Mutations in an antibody Fv directed at a SunI-like PH domain protein

The target is the sublancin immunity protein SunI-like PH domain-containing protein from Bacillaceae.

Target sequence: MFEVRVKHTGRTIKIRWQFFKVDIPAEDILDIYQDETYGGGPADAVRIGFPSATTDRIVMKTTKETYILFTTSPATILATLRK

Starting Fv, numbered sequentially along each chain: VH: QVQLQQSGPGLVKPSGTLSLTCAVSGASLSSLVYLSWVRQSPGRGLEWIGGIWTGGSAYYSPSLKSRVTMSVDQPKNQFSLHLTSVTAADTAVYYCARQFFRSVYWGQGTLVTVSS VL: DIQLTQSPSSLSVSVGDRVTITCRASQAINKYLAWYQQKPGKAPKLLLYAVSLLQSGVPSRFSGSGSGTDFTLTISSLQPEDFATYYCQHTRLIRFFGGGTKVEIK

All structures and outcomes described here are unverified predictions from a structural model, not measurements.

Round 1. The mutation is VH S31Q, in CDR-H1. The serine hydrogen bonds to target H8 and to the backbone of target G10, and it also rests against that glycine. S31Q is predicted to render the binder far less potent than the starting design. The model finds no reliable placement for the variant, so its contacts are unknown. Serine holds its hydroxyl close to the main chain, and the longer glutamine probably overshoots partners that sit this near. The starting design remains the running best.

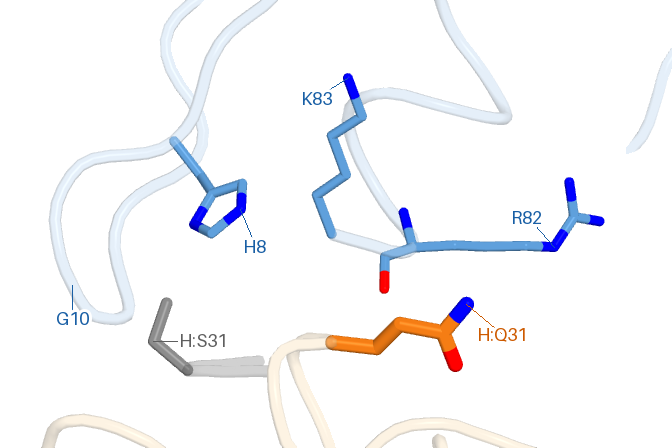
VH S31Q, laid onto the earlier design's pose near target H8, G10, R82 and K83, with the old side chain in gray, the new one in orange and target residues in blue. Each close-up shows one of several predicted models, with close polar atoms joined by dashes; the description keeps to bonds found in a majority of the models.

Round 2. VL Y32D alters CDR-L1, where the tyrosine hydrogen bonds to target D28 and lies against target T63. The Y32D variant's engagement with the target likely fades sharply, and no dependable pose emerges. Aspartate is much shorter than tyrosine and brings a negative charge toward target E27 and D28. Lost reach and repulsion between like charges are both plausible causes. The mutation is dropped.

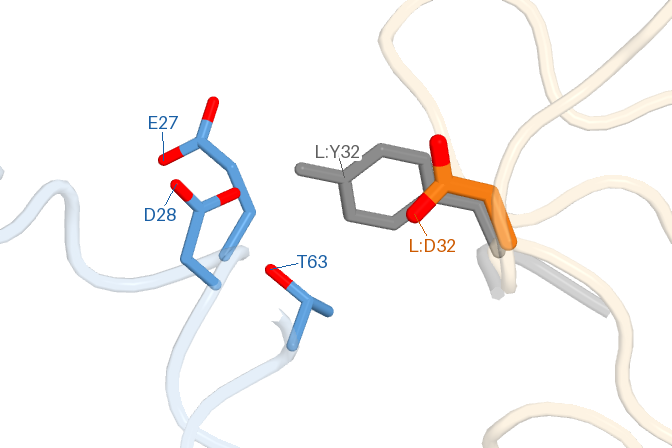
VL Y32D, overlaid on the earlier design's pose, with target E27, D28 and T63.

Round 3. VH F100S changes a CDR-H3 phenylalanine that lies against L81 and R82, in a helix near the end of the target chain. The predicted effect on target engagement is a large reduction relative to the running best. How the variant would sit is uncertain. A phenyl ring can cover both a leucine and the hydrocarbon stretch of an arginine, and a small polar serine presumably leaves that surface bare. VH F100 stays.

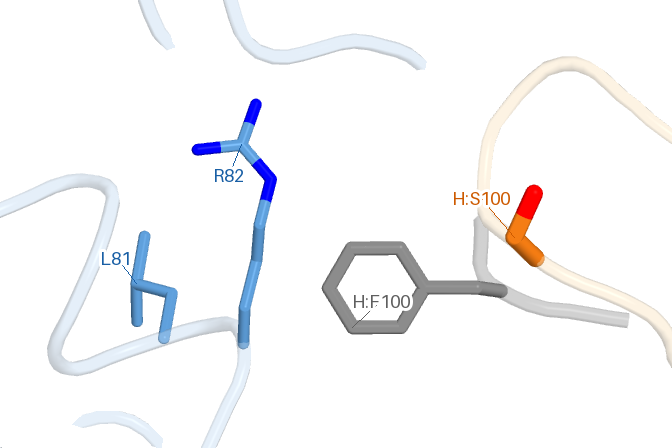
VH F100S, superimposed on the earlier design's pose, beside target L81 and R82.

Round 4. VL R92L is in CDR-L3. The arginine leans on target E27 and forms salt bridges with both E27 and D28, neighbors in a short helical stretch. In the model, R92L renders the binder much less potent, and the complex has no trustworthy arrangement. Leucine offers hydrocarbon surface but neither charge nor hydrogen bond donors, so the acidic pair probably loses a partner it depends on. The arginine is retained.

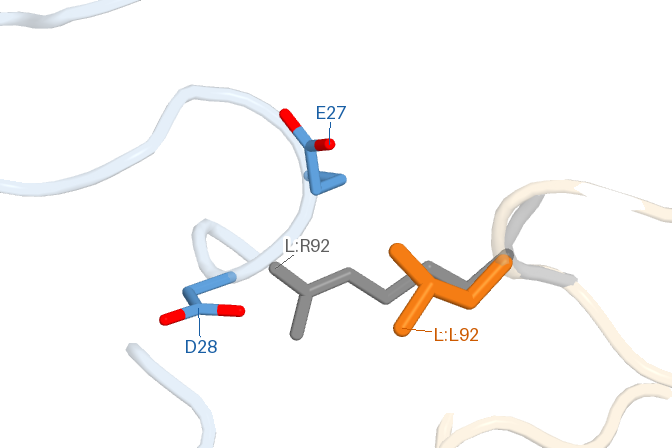
VL R92L, placed on the earlier design's pose, next to target E27 and D28.

Round 5. VL L53V changes a CDR-L2 leucine that touches target L30, a strand residue also contacted by VL Y49 and A50. The L53V variant's engagement likely fades, a plain loss, and its binding geometry is unresolved. Valine is still hydrophobic, but it is shorter and branches closer to the backbone, so it may fail to reach target L30 as leucine does. The running best is unchanged.

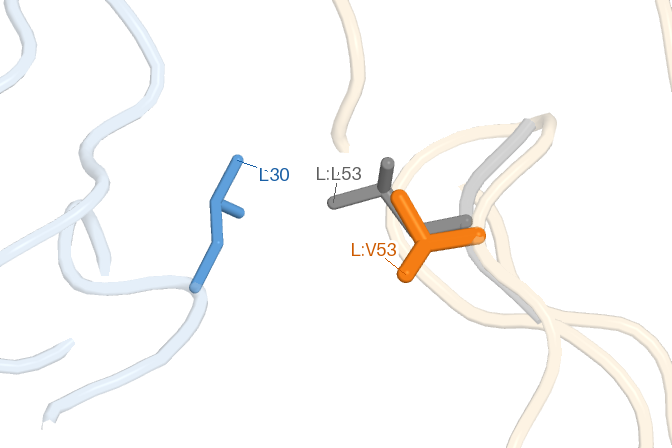
VL L53V in close-up with target L30.

Round 6. VH L32M is in CDR-H1, where the leucine nestles among target H8, R11, I13 and L81. Computed target engagement falls far below that of the running best. No credible pose is available to show why so conservative an exchange costs so much. One possibility is that this site, assembled from separate parts of the target chain, suits the compact fork of leucine better than a longer, more flexible side chain. VH L32 is kept.

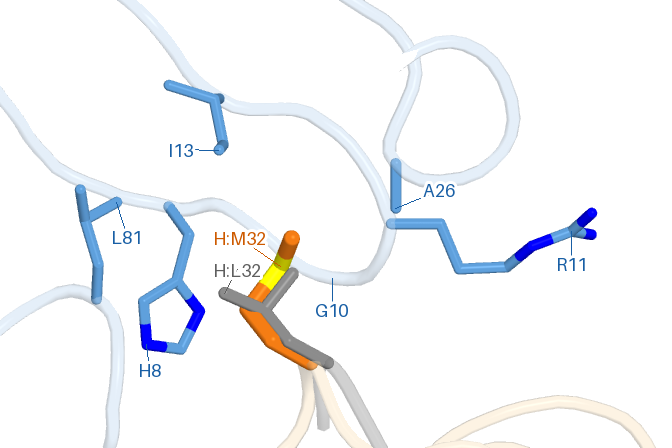
VH L32M among target H8, G10, R11, I13, A26 and L81.

Round 7. VL L53R returns to the CDR-L2 leucine that meets target L30. L53R is expected to render the binder far less potent, a larger loss than with valine. The model cannot place this variant with confidence. Arginine puts a charge beside a hydrophobic residue and may also be repelled by nearby target K61. The two substitutions together suggest that both the reach and the nonpolar character of leucine matter in this design, and it stays.

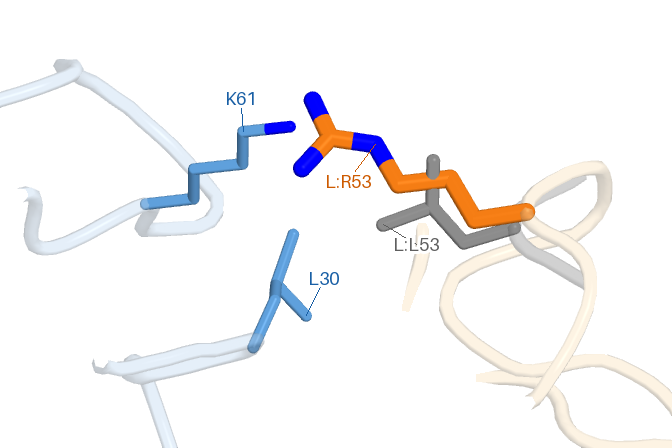
VL L53R with target L30 and K61.

Round 8. VH F101L changes the CDR-H3 phenylalanine that presses against target I13, I29 and I32. The F101L variant's engagement likely weakens greatly, and its position on the target is unclear. The isoleucines form a hydrophobic patch, but hydrophobicity alone appears insufficient. Leucine probably fills less of the space than a broad, flat aromatic ring does. The mutation is not carried forward.

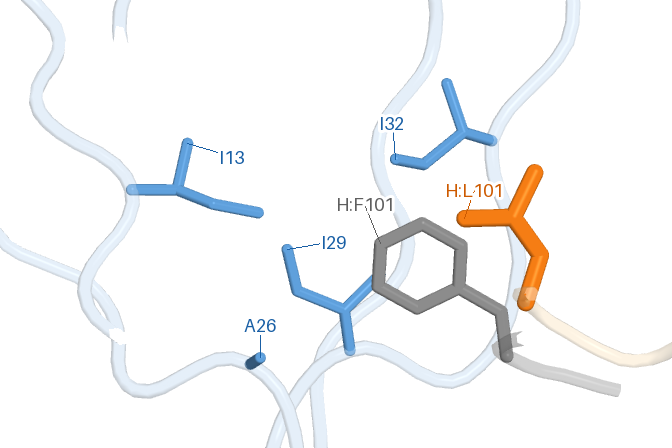
VH F101L, overlaid on the earlier design's pose, amid target I13, A26, I29 and I32.

Round 9. VH L32R revisits the CDR-H1 leucine surrounded by target H8, R11, I13 and L81. The predicted effect on engagement is a steep drop from the running best, with no convincing bound structure. Arginine would push a positive charge into a largely nonpolar site next to target R11. Like methionine, it is also longer and more flexible than leucine, so poor shape may underlie both results. The starting design is still the running best.

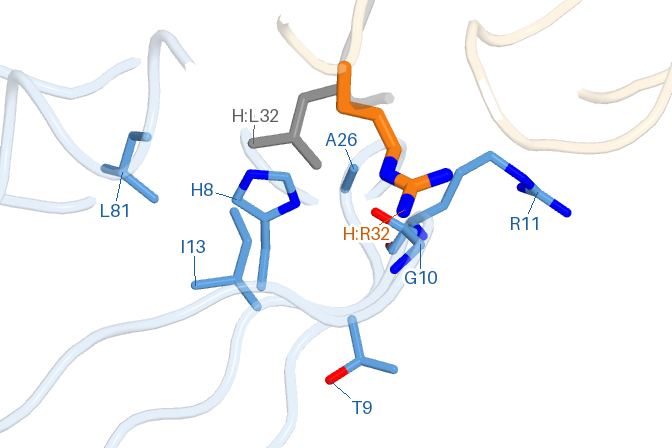
VH L32R, set on the earlier design's pose, with target H8, G10, R11, I13 and L81.

Round 10. VL Y32K replaces the CDR-L1 tyrosine that hydrogen bonds to target D28 and touches target T63. Y32K is predicted to render the binder more potent. The lysine gives up the bond to D28, hydrogen bonds instead to the backbone of target E27 and I29, and lies along target L30 and T63. Nearby, VL K31 gains contact with target L30 while VL Y49 loses it, and VL R92 adds a hydrogen bond to the backbone of target E27. Lysine seems to suit the site because its long chain delivers an ammonium group to backbone carbonyls in an acidic neighborhood. Aspartate, tried in round 2, has neither the length nor the donor and carries the opposite charge. The VL Y32K variant becomes the running best.

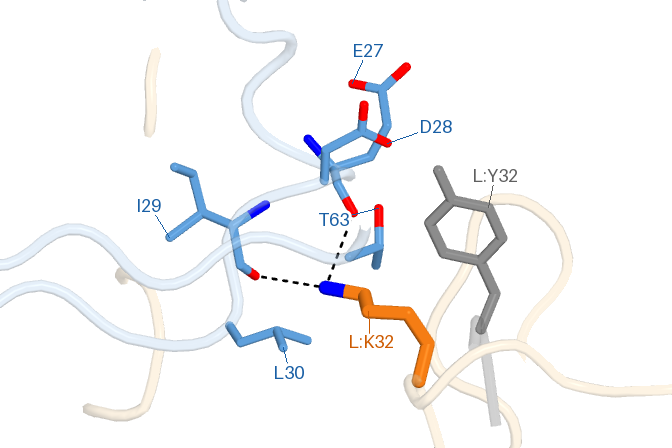
VL Y32K with target E27, D28, I29, L30 and T63.

Round 11. VH R102Y, made with VL K32 now in place, changes the CDR-H3 arginine that lies against target D31 and forms a salt bridge with it. The R102Y variant's engagement likely fades by a wide margin, and the model settles on no firm pose. The salt bridge is necessarily lost, but that need not be the cause. A bulky, rigid ring may simply be hard to accommodate against the target strand that carries D31. The mutation is discarded.

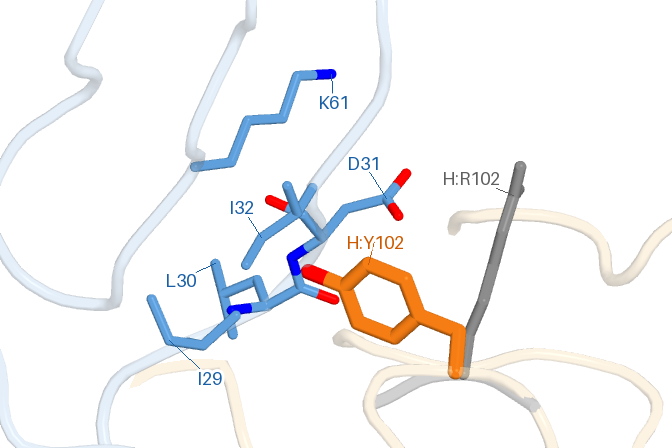
VH R102Y, superimposed on the earlier design's pose, near target L30, D31, I32 and K61.

Round 12. VH S30E alters a CDR-H1 serine that touches K83, the last residue of the target sequence. Modelled engagement is greatly reduced relative to the running best, and the variant's contacts cannot be read reliably. Glutamate might seem a natural partner for lysine, so the known contact does not explain the loss. The larger side chain may crowd the end of the target chain, or its charge may clash with the terminal carboxylate. VH S30 remains.

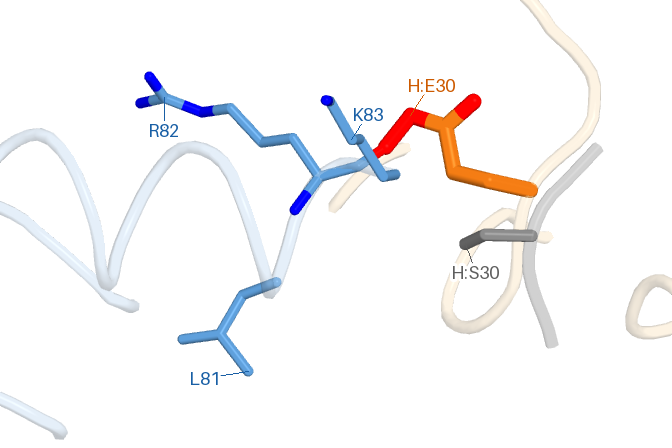
VH S30E beside target L81, R82 and K83.

Round 13. VL A50L changes the CDR-L2 alanine that sits against target L30. According to the model, A50L renders the binder far less potent, with no well-defined complex. A methyl group already reaches the target here, so the extra bulk of leucine probably pushes the surfaces apart rather than adding hydrophobic contact. The alanine is kept.

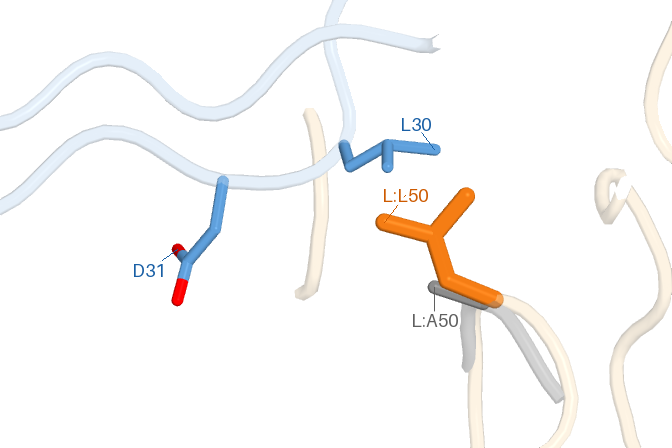
VL A50L, laid onto the earlier design's pose, with target L30 and D31.

Round 14. VH R102N is another change to the CDR-H3 arginine paired with target D31. The R102N variant's engagement likely remains about steady. The asparagine only grazes D31 and the salt bridge is gone, while VL L53 comes into contact with that target residue. The ion pair therefore appears dispensable, perhaps because solvent weakens it or the new contact compensates. This also points to the ring of tyrosine, more than the missing charge, as the trouble in round 11. With no clear gain, the running best keeps VH R102.

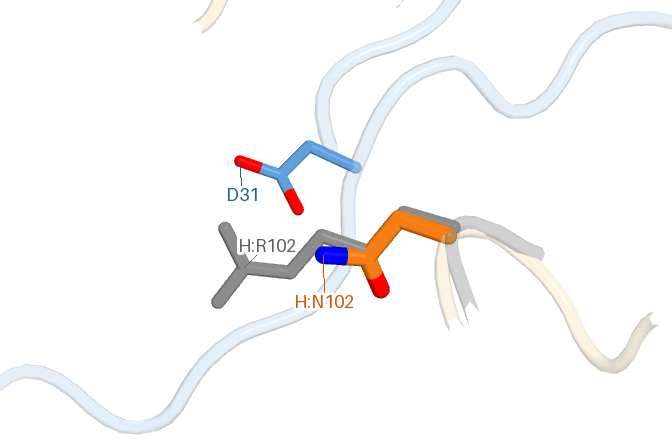
VH R102N next to target D31.

Round 15. VH S30Y returns to the CDR-H1 serine beside target K83. Predicted engagement is reduced relative to the running best, plainly but less severely than with glutamate. The variant's placement is again in doubt. Since a neutral aromatic residue and an acidic one both lose ground, the simplest inference is that this position favors a small side chain. The serine stays.

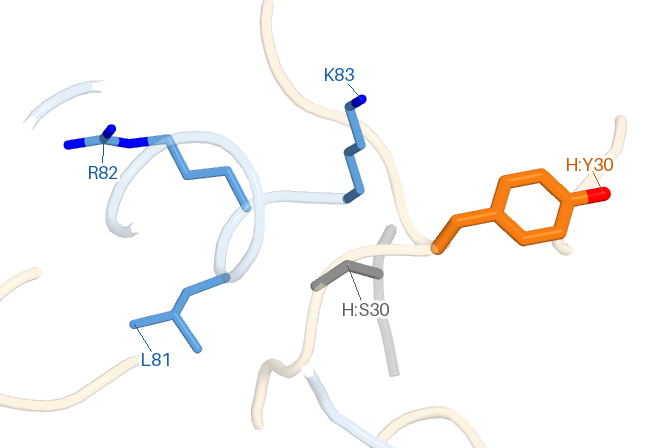
VH S30Y, overlaid on the earlier design's pose, near target L81, R82 and K83.

Round 16. VH W53A changes the CDR-H2 tryptophan that lies against target R11 and E27. W53A is predicted to render the binder far more potent. The alanine still touches R11 but no longer meets E27, and the backbones of VH S31, V33 and T54 all gain hydrogen bonds to target R11. The indole ring probably kept this arginine from settling between CDR-H1 and CDR-H2. With the ring gone, main-chain carbonyls can receive the guanidinium group, which apparently outweighs the lost packing. The mutation is carried forward.

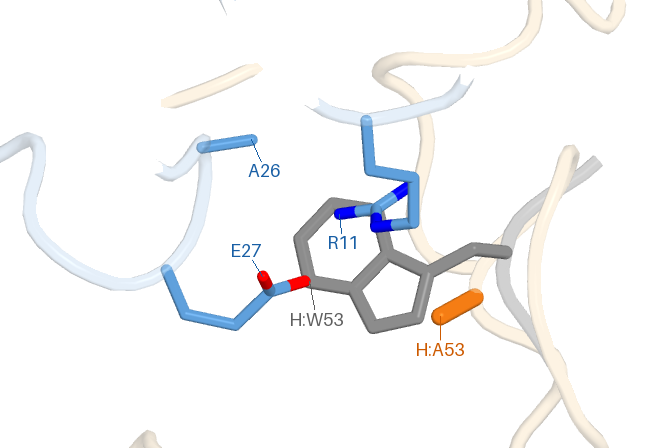
VH W53A with target R11, A26 and E27.

The best design overall is VH W53A + VL Y32K. It is predicted to bind far better than the starting design, and its modelled interface is of moderate confidence.

Final sequence: VH: QVQLQQSGPGLVKPSGTLSLTCAVSGASLSSLVYLSWVRQSPGRGLEWIGGIATGGSAYYSPSLKSRVTMSVDQPKNQFSLHLTSVTAADTAVYYCARQFFRSVYWGQGTLVTVSS VL: DIQLTQSPSSLSVSVGDRVTITCRASQAINKKLAWYQQKPGKAPKLLLYAVSLLQSGVPSRFSGSGSGTDFTLTISSLQPEDFATYYCQHTRLIRFFGGGTKVEIK

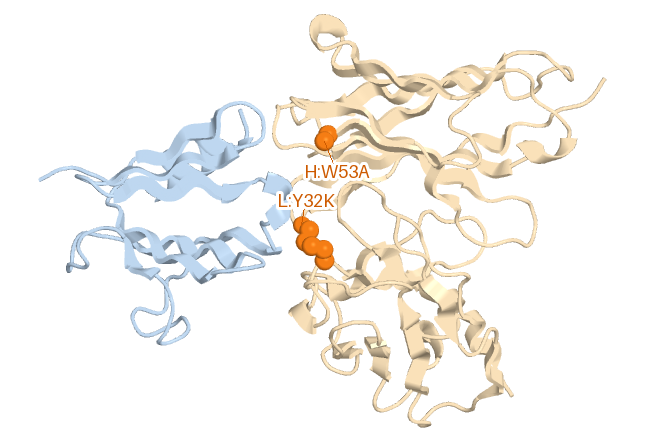
The whole final complex, with the target in pale blue, the binder in pale orange and the side chains of VH A53 and VL K32 as orange spheres.

The predictions favor a closely fitted hydrophobic center, with leucine at VH 32 against target H8, R11, I13 and L81, phenylalanine at VH 100 against target L81 and R82, and phenylalanine at VH 101 against target I29 and I32. Around it they favor small residues: serines at VH 30 and 31, alanine at VL 50, and alanine at VH 53, which appears to let target R11 reach the binder's backbone. Leucine is preferred at VL 53, although it is not among the final design's contacts.

Facing target E27, D28 and I29, the predictions favor long, positively charged hydrogen bond donors, namely lysine at VL 32 and arginine at VL 92. Target D31 seems less demanding, accepting arginine or asparagine at VH 102. The changes to avoid, on this computed evidence, are an acid at VL 32, loss of the charge at VL 92, tyrosine at VH 102, extra bulk at the small positions, and even mild reshaping of the hydrophobic side chains that already fit.